# Nanobody swaps against a RelE/ParE family toxin

The target is a type II toxin-antitoxin system RelE/ParE family toxin from Legionellales.

Target sequence: MKIIKTKHFDKWAIKNRVSDESLNIAAKEIAIEIYEANYGGGVIKKRVANKGRGKSGSTRSIVAFKKGKHCFFVFGFEKNAKSDISSNEEKAFKIVAKSLLAYSDVEIDKLIEEGALVGVENE

Starting nanobody, numbered sequentially along the chain: ELQLVESGGGLVQAGGSLTVSCAASGDLDTYFEIGWSRQAPGKERELVAEIILNVKKNYADTVKGRFTISRDNAKNTLYLQMNSLKPEDTAMYYCAASGTPRESNDFEHWGQGTQVTVSG

Computed backbone of the complex, before any changes:
């Protein structure tokens, strides 16, 4: 299982001090069904810790995930700025998740080379 | 405020090709949706093409296979390559962006537009 960020999420994560280490931990938890919400269509809301800020995270990630596939971090937000996603947002995330979860490993590697996707370090 | 400036519009013969571009004052990578809409005289504005989260490209059925949306990360510029142009493609073409997911044609930021005219 690869752990992958969209370019949008990568820039958000840097700004909000969300480390690749925190994303690795979150992805492992998602793989054993530990998360805050499942919207269907592979779209999951997951709490993610900020690096160096203790164990409780103020951030949430929208993740595209299904068993046997890769884990894609798609969108991030802080809890106090946004309590949950809207129905329009949920619809958009499902469309994006469908595309991401359908990519082959070759297609993913090409998207990473092109800079549309960013791999998470420390596999 | 994000500013979007379109260019590259003009007159082209049916069957021809044209590229329009959009220069952005802010980093387009930080926007959830970026795209192109168009408005023909007397018609409602319609979504032509968009990129969601730098990954998913969507096209209106009327332009699929003929138009390609792309961007140049180094220049912070959005492009629409239009091939096999038809008189029905005649419209004002607008660049648009939104920081959060919206309905298809409900963007937060709009450019001033660039006119594309396709003569038969």
């Amino acid at each position: 299982m690869k752990i992958i960020k969209t370019k949008h999420f990568d820039k958000w994560a840097i700004k909000n001090r969300v480390s690749d280490e925190s994303l690795n931990i979150a992805a492992k938890e998602i793989a054993i069904e530990i998360y805050e919400a499942n919207y269907g269509g592979g779209v999951i809301k997951k709490r993610v810790a900020n690096k160096g800020r203790g164990k409780s995270g103020s951030t949430r990630s929208i993740v595209a995930f299904k068993k046997g596939k890769h884990c894609f971090f798609v969108f991030g937000f802080e809890k106090n700025a946004k309590s949950d996603i809207s129905s329009n947002e949920e619809k958009a995330f499902k469309i994006v998740a469908k595309s991401l979860l359908a990519y082959s490993d070759v297609e993913i590697d090409k998207l990473i080379e092109e800079g549309a996707l960013v791999g998470v370090e420390n596999e | 405020e994000l500013q979007l400036v379109e260019s590259g519009g003009g007159l082209v013969q049916a069957g021809g090709s044209l590229t329009v571009s959009c220069a952005a004052s802010g980093d387009l990578d930080t926007y959830f949706e970026i795209g192109w809409s168009r408005q023909a005289p007397g018609k409602e504005r319609e979504l032509v093409a968009e990129i969601i989260l730098n990954v998913k490209k969507n096209y209106a059925d009327t332009v699929k296979g003929r138009f390609t949306i792309s961007r140049d990360n180094a220049k912070n510029t959005l492009y629409l390559q239009m091939n096999s142009l038809k008189p029905e493609d005649t419209a004002m073409y607008y660049c648009a962006a939104s920081g959060t997911p919206r309905e298809s044609n409900d963007f937060e930021h709009w450019g001033q537009g660039t006119q594309v005219t396709v003569s038969g």

All structures and binding changes here are computed predictions, not measurements.

## Round 1: T30I

In the binder's CDR1, T30 makes a backbone hydrogen bond to target H8. How does isoleucine compare?

Result: The variant ties in silico with its parent, the starting design, which is kept. I30 makes the same bond, probably because a backbone contact depends little on the side chain.

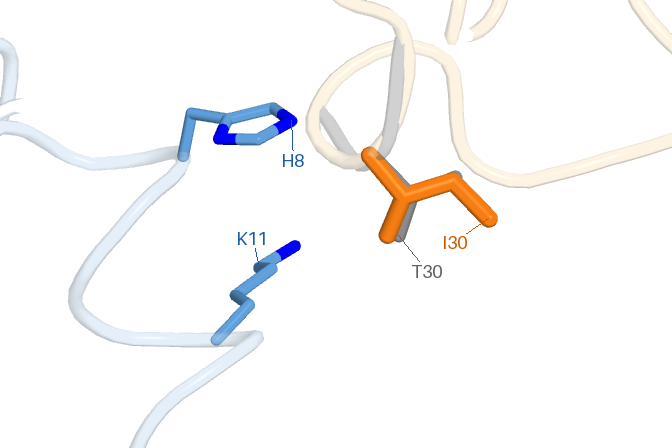
T30I beside target H8 and K11, with the old side chain gray, the new one orange and target residues blue. Each close-up shows one of several predicted models, with close polar atoms joined by dashes; the description keeps to bonds found in a majority of the models.

## Round 2: D29E

Binder D29, in CDR1, lies against target K7 and K11 and forms salt bridges with both. What does a longer acid do?

Result: It underperforms in silico and is dropped. The variant cannot be placed reliably on the target, so its contacts offer no explanation. Keeping the charge is evidently not enough.

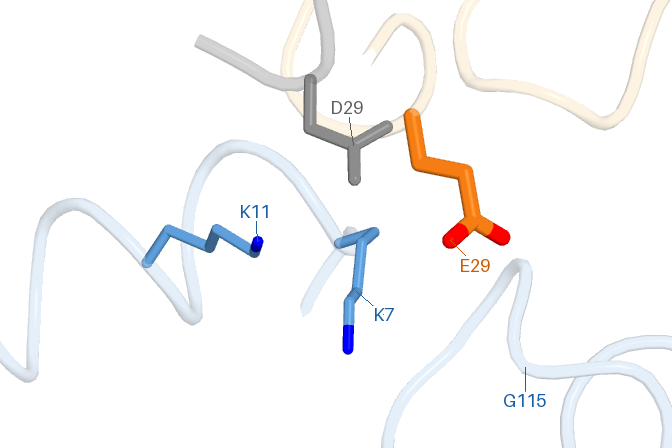
D29E with target K7, K11 and G115.

## Round 3: L53N

The binder's CDR2 rests L53 against target H8 and V96. How does polar asparagine fare here?

Result: L53N underperforms in silico, so leucine stays. N53 contacts target T6 and hydrogen bonds to it and to the V74 backbone, while binder F32 gains contact with target H8. These bonds probably fail to repay the lost hydrophobic packing.

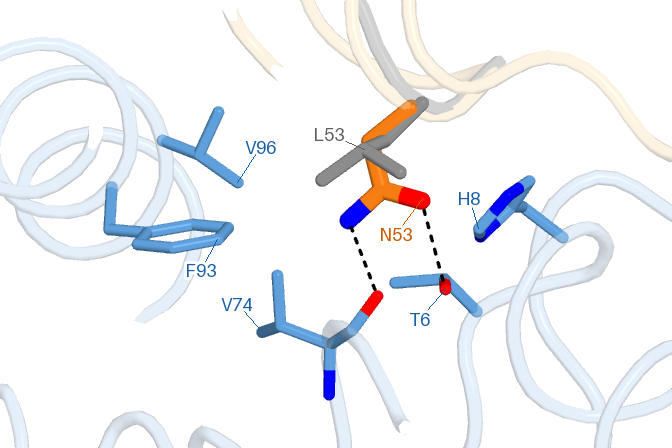
L53N among target T6, H8, V74, F93 and V96.

## Round 4: F32L

Binder F32, in CDR1, nestles against target F75 on a strand and A92 and F93 on a helix. What happens with leucine?

Result: The swap underperforms by a wide margin in silico and is discarded. No dependable binding geometry emerges, but the parent's contacts suggest that this hydrophobic patch needs a broad aromatic ring.

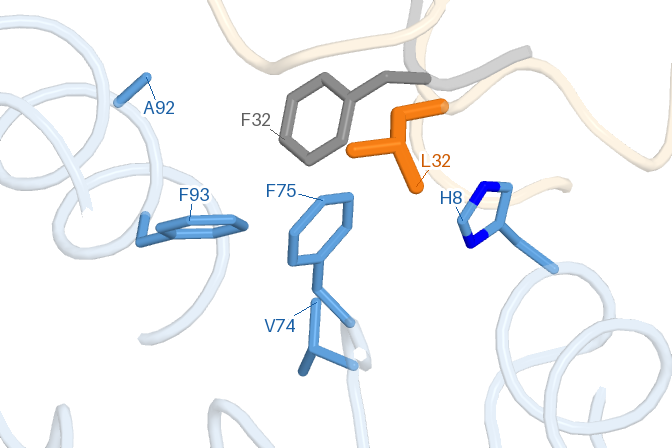
F32L near target F75, A92 and F93.

## Round 5: V55I

In CDR2, binder V55 touches target L100 and Y103. Does the slightly larger isoleucine make a difference?

Result: The two designs are level in silico, and the parent stands. I55 keeps the contact with target L100 but not Y103, suggesting that the latter is dispensable.

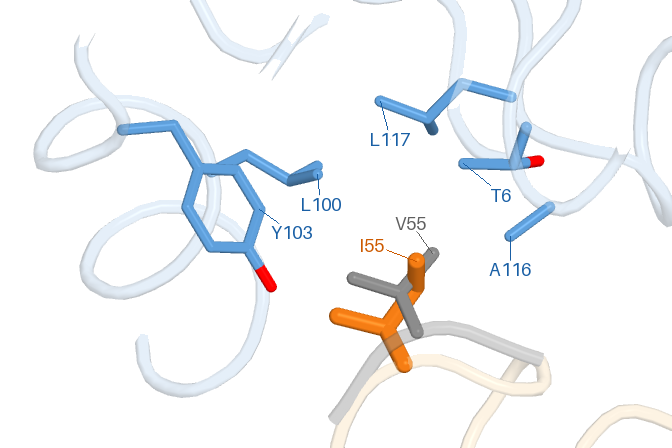
V55I near target T6, L100 and Y103.

## Round 6: V55L

What if the same binder V55, next to target L100 and Y103, becomes leucine?

Result: Leucine matches valine in silico and is not adopted. It shifts to target L111 and A116. Binder F32, L53 and P101 gain contacts with target V96, T6 and A92 respectively, while binder I52 loses target V96. The gains and losses appear to cancel.

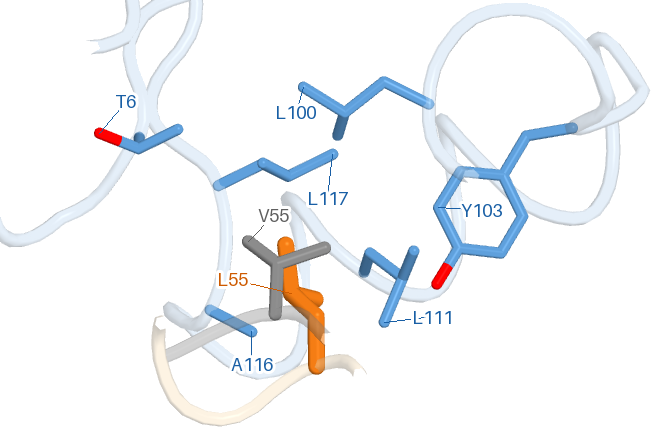
V55L with target L100, Y103, L111 and A116.

## Round 7: D29R

Binder D29 pairs with the positive charges of target K7 and K11. What follows when arginine reverses its charge?

Result: In silico it is a draw, and D29 remains. R29 touches target K7, despite their like charges, and G115, and hydrogen bonds to the target's E114 backbone. Binder T30 gains contact with target K7 and K11, and binder N54 with target A116. Binder D27 loses its salt bridge to target K11, and T30 its bond to target H8. The new contacts may offset the poorer electrostatics.

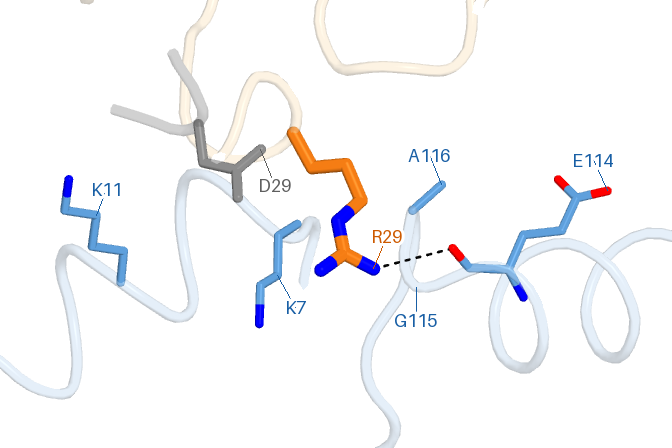
D29R with target K7, K11, E114 and G115.

## Round 8: T100Y

Binder T100, in CDR3, only grazes target E89. How does a large aromatic side chain compare?

Result: T100Y performs on a par with the parent in silico and is set aside. Y100 reaches target F75, and binder V55 gains a backbone hydrogen bond to target Y103. Added contacts do not always improve predicted binding.

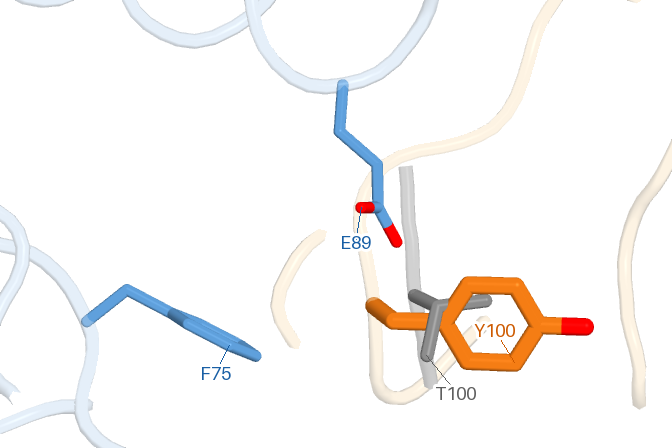
T100Y beside target F75 and E89.

## Round 9: Y31I

In CDR1, binder Y31 has only glancing contact with target H8. What does trading its ring for isoleucine do?

Result: Little changes in silico, so the parent is retained. I31 is just as marginal to target H8, which may explain the tie, although binder V55 gains a backbone hydrogen bond to target Y103.

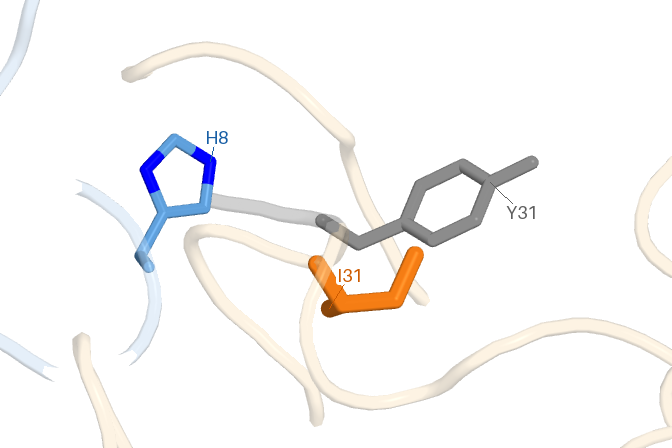
Y31I beside target H8.

## Round 10: N54W

Binder N54, in CDR2, leans on target K7. How does bulky tryptophan fare?

Result: It neither outperforms nor underperforms in silico, and asparagine stays. W54 just brushes target A116, while binder framework residue N73 gains a hydrogen bond to the target's E114 backbone. The ring seems to be accommodated without contributing much.

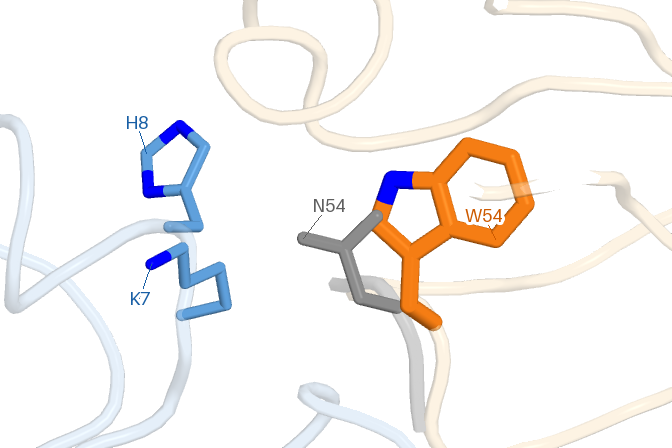
N54W near target K7 and H8.

## Round 11: F32I

Binder F32 sits against target F75, A92 and F93. What is the effect of isoleucine, which branches close to the backbone?

Result: The variant underperforms in silico and is rejected. Its placement is too uncertain to assign contacts. Together with F32L, it suggests that hydrophobicity alone cannot replace the ring's size and flat shape.

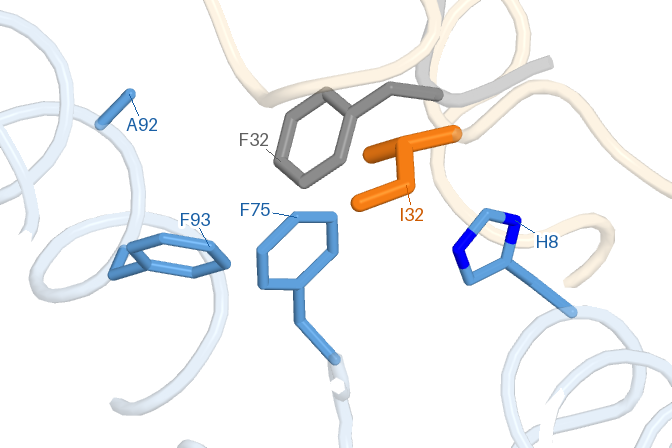
F32I with target H8, F75, A92 and F93.

## Round 12: P101Y

In CDR3, binder P101 meets E89 on a target helix. What happens when tyrosine takes its place?

Result: P101Y outperforms the parent by a large margin in silico and becomes the new parent. Y101 lies along target N88, E89 and A92. Binder T30 also gains contact with target K11, and binder N54 hydrogen bonds to the target's H8 backbone. The ring probably helps by covering helix surface that compact proline cannot reach.

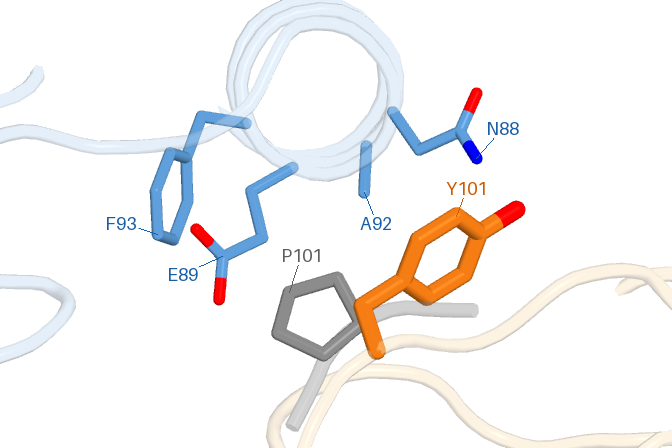
P101Y with target N88, E89, A92 and F93.

## Round 13: N54S

Binder N54 now hydrogen bonds to the backbone of target H8. How does the shorter serine compare?

Result: Serine outperforms asparagine in silico and joins Y101 in the parent. S54 hydrogen bonds to the backbone of both target K7 and H8, although binder D29 loses its salt bridge to target K11. A small hydroxyl side chain likely fits more closely against this stretch of main chain.

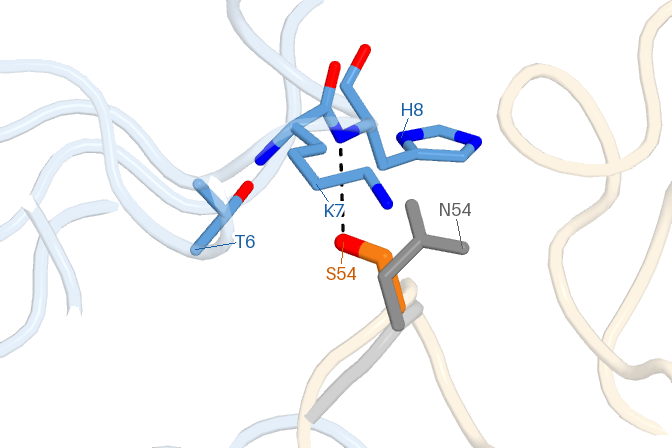
N54S beside target T6, K7 and H8.

## Round 14: I52Y

Binder I52, in CDR2, rests on target V96. What does tyrosine do here?

Result: In silico the swap underperforms heavily, and I52 is kept. Y52 hardly reaches target V96, binder L53 and V55 both lose that residue, and V55 also loses target L100. The larger ring may push CDR2 away from the helix.

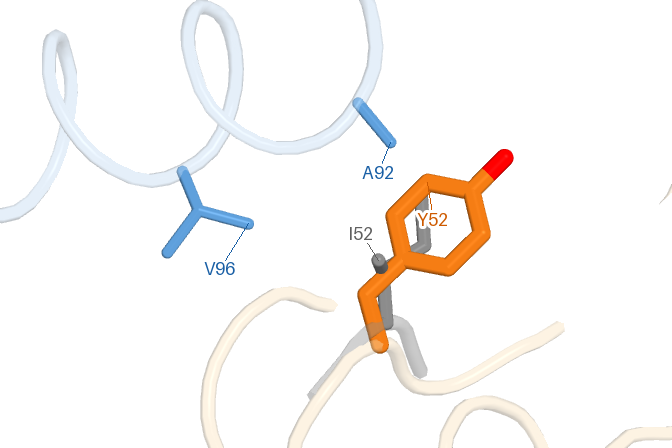
I52Y near target A92 and V96.

## Round 15: S54L

Binder S54 bonds to the target backbone at K7 and H8. How does nonpolar leucine fare?

Result: Leucine underperforms sharply in silico, so serine stays. L54 touches target K7, but the hydrogen bonds are gone, and binder D29 moves its salt bridge from target K7 to K11. Losing the hydroxyl is a likelier cause than bulk alone, since tryptophan ties with asparagine in the earlier parent.

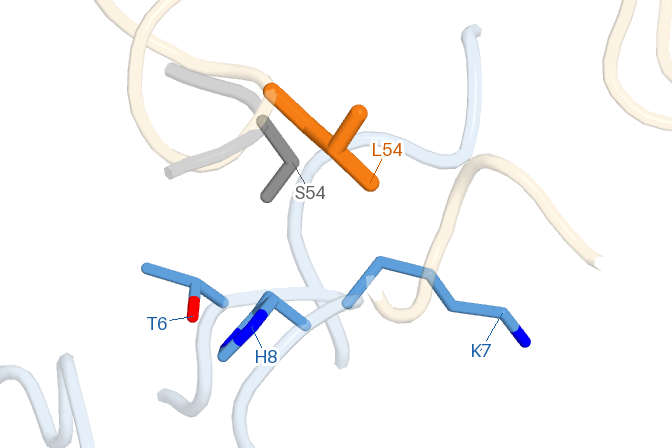
S54L beside target T6, K7 and H8.

## Round 16: E33T

Binder E33, in CDR1, has no consistent contact with the target. Does switching to neutral threonine matter?

Result: The variant comes out even in silico and is not carried forward. T33 also lacks a lasting target partner, which probably explains the tie.

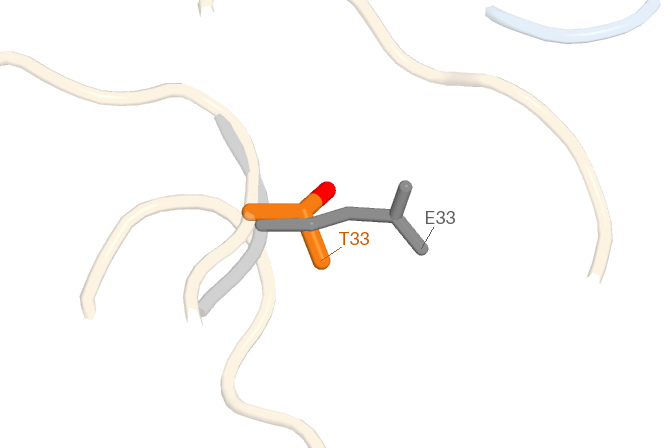
E33T, with no target residue near enough to be drawn.

## Round 17: Y31H

Binder Y31 skims target H8. What about histidine, a smaller and more polar ring?

Result: Y31H underperforms in silico, leaving the parent unchanged. H31 touches target H8 only lightly, as tyrosine and isoleucine do, so the contacts do not explain the drop.

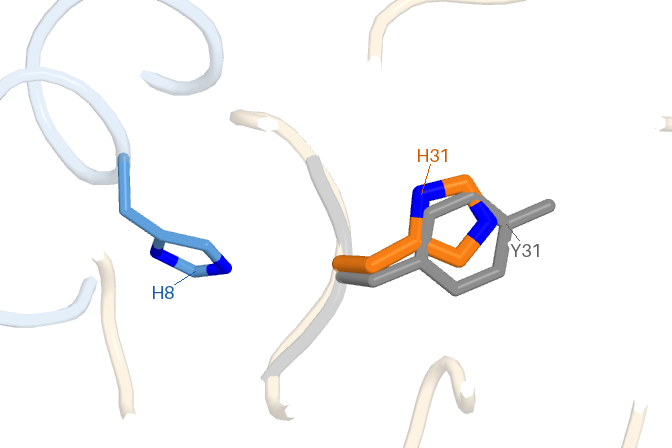
Y31H beside target H8.

## P101Y and N54S together

The best design overall carries P101Y and N54S. It far outperforms the starting design in silico, and its interface is predicted with moderate confidence.

Final sequence: ELQLVESGGGLVQAGGSLTVSCAASGDLDTYFEIGWSRQAPGKERELVAEIILSVKKNYADTVKGRFTISRDNAKNTLYLQMNSLKPEDTAMYYCAASGTYRESNDFEHWGQGTQVTVSG

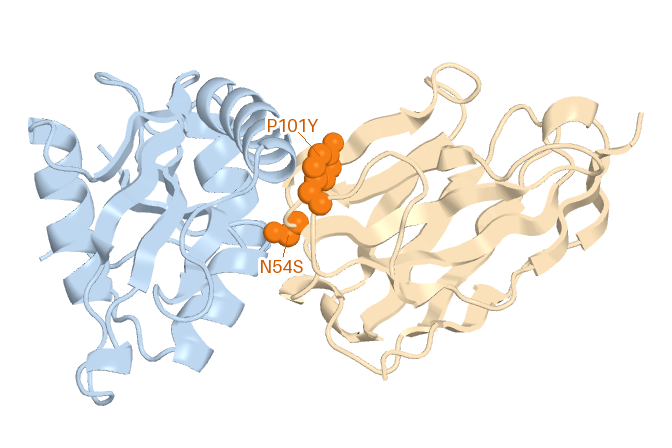
The final complex, with the target pale blue, the binder pale orange and the side chains from P101Y and N54S as orange spheres.

## What this target wants from a binder

The predictions favor a hydrophobic center. Binder F32 supplies an aromatic ring for target F75, A92 and F93, while aliphatic I52, L53 and V55 gather around target V96. Beside this center, the preferred residues are tyrosine at binder position 101, against target N88 and A92, and a small hydrogen-bonding serine at 54, against the target backbone at K7 and H8.

Binder D27 and D29 form salt bridges with target K11 and K7 respectively, though charge alone does not decide the outcome at 29. Binder positions 30, 33, 55 and 100 tolerate the swaps tried, without predicted benefit.

In the binder, the predictions argue against leucine or isoleucine at 32, tyrosine at 52, asparagine at 53 and leucine at 54. Glutamate at 29 and histidine at 31 are also disfavored, for reasons the modelled contacts leave open.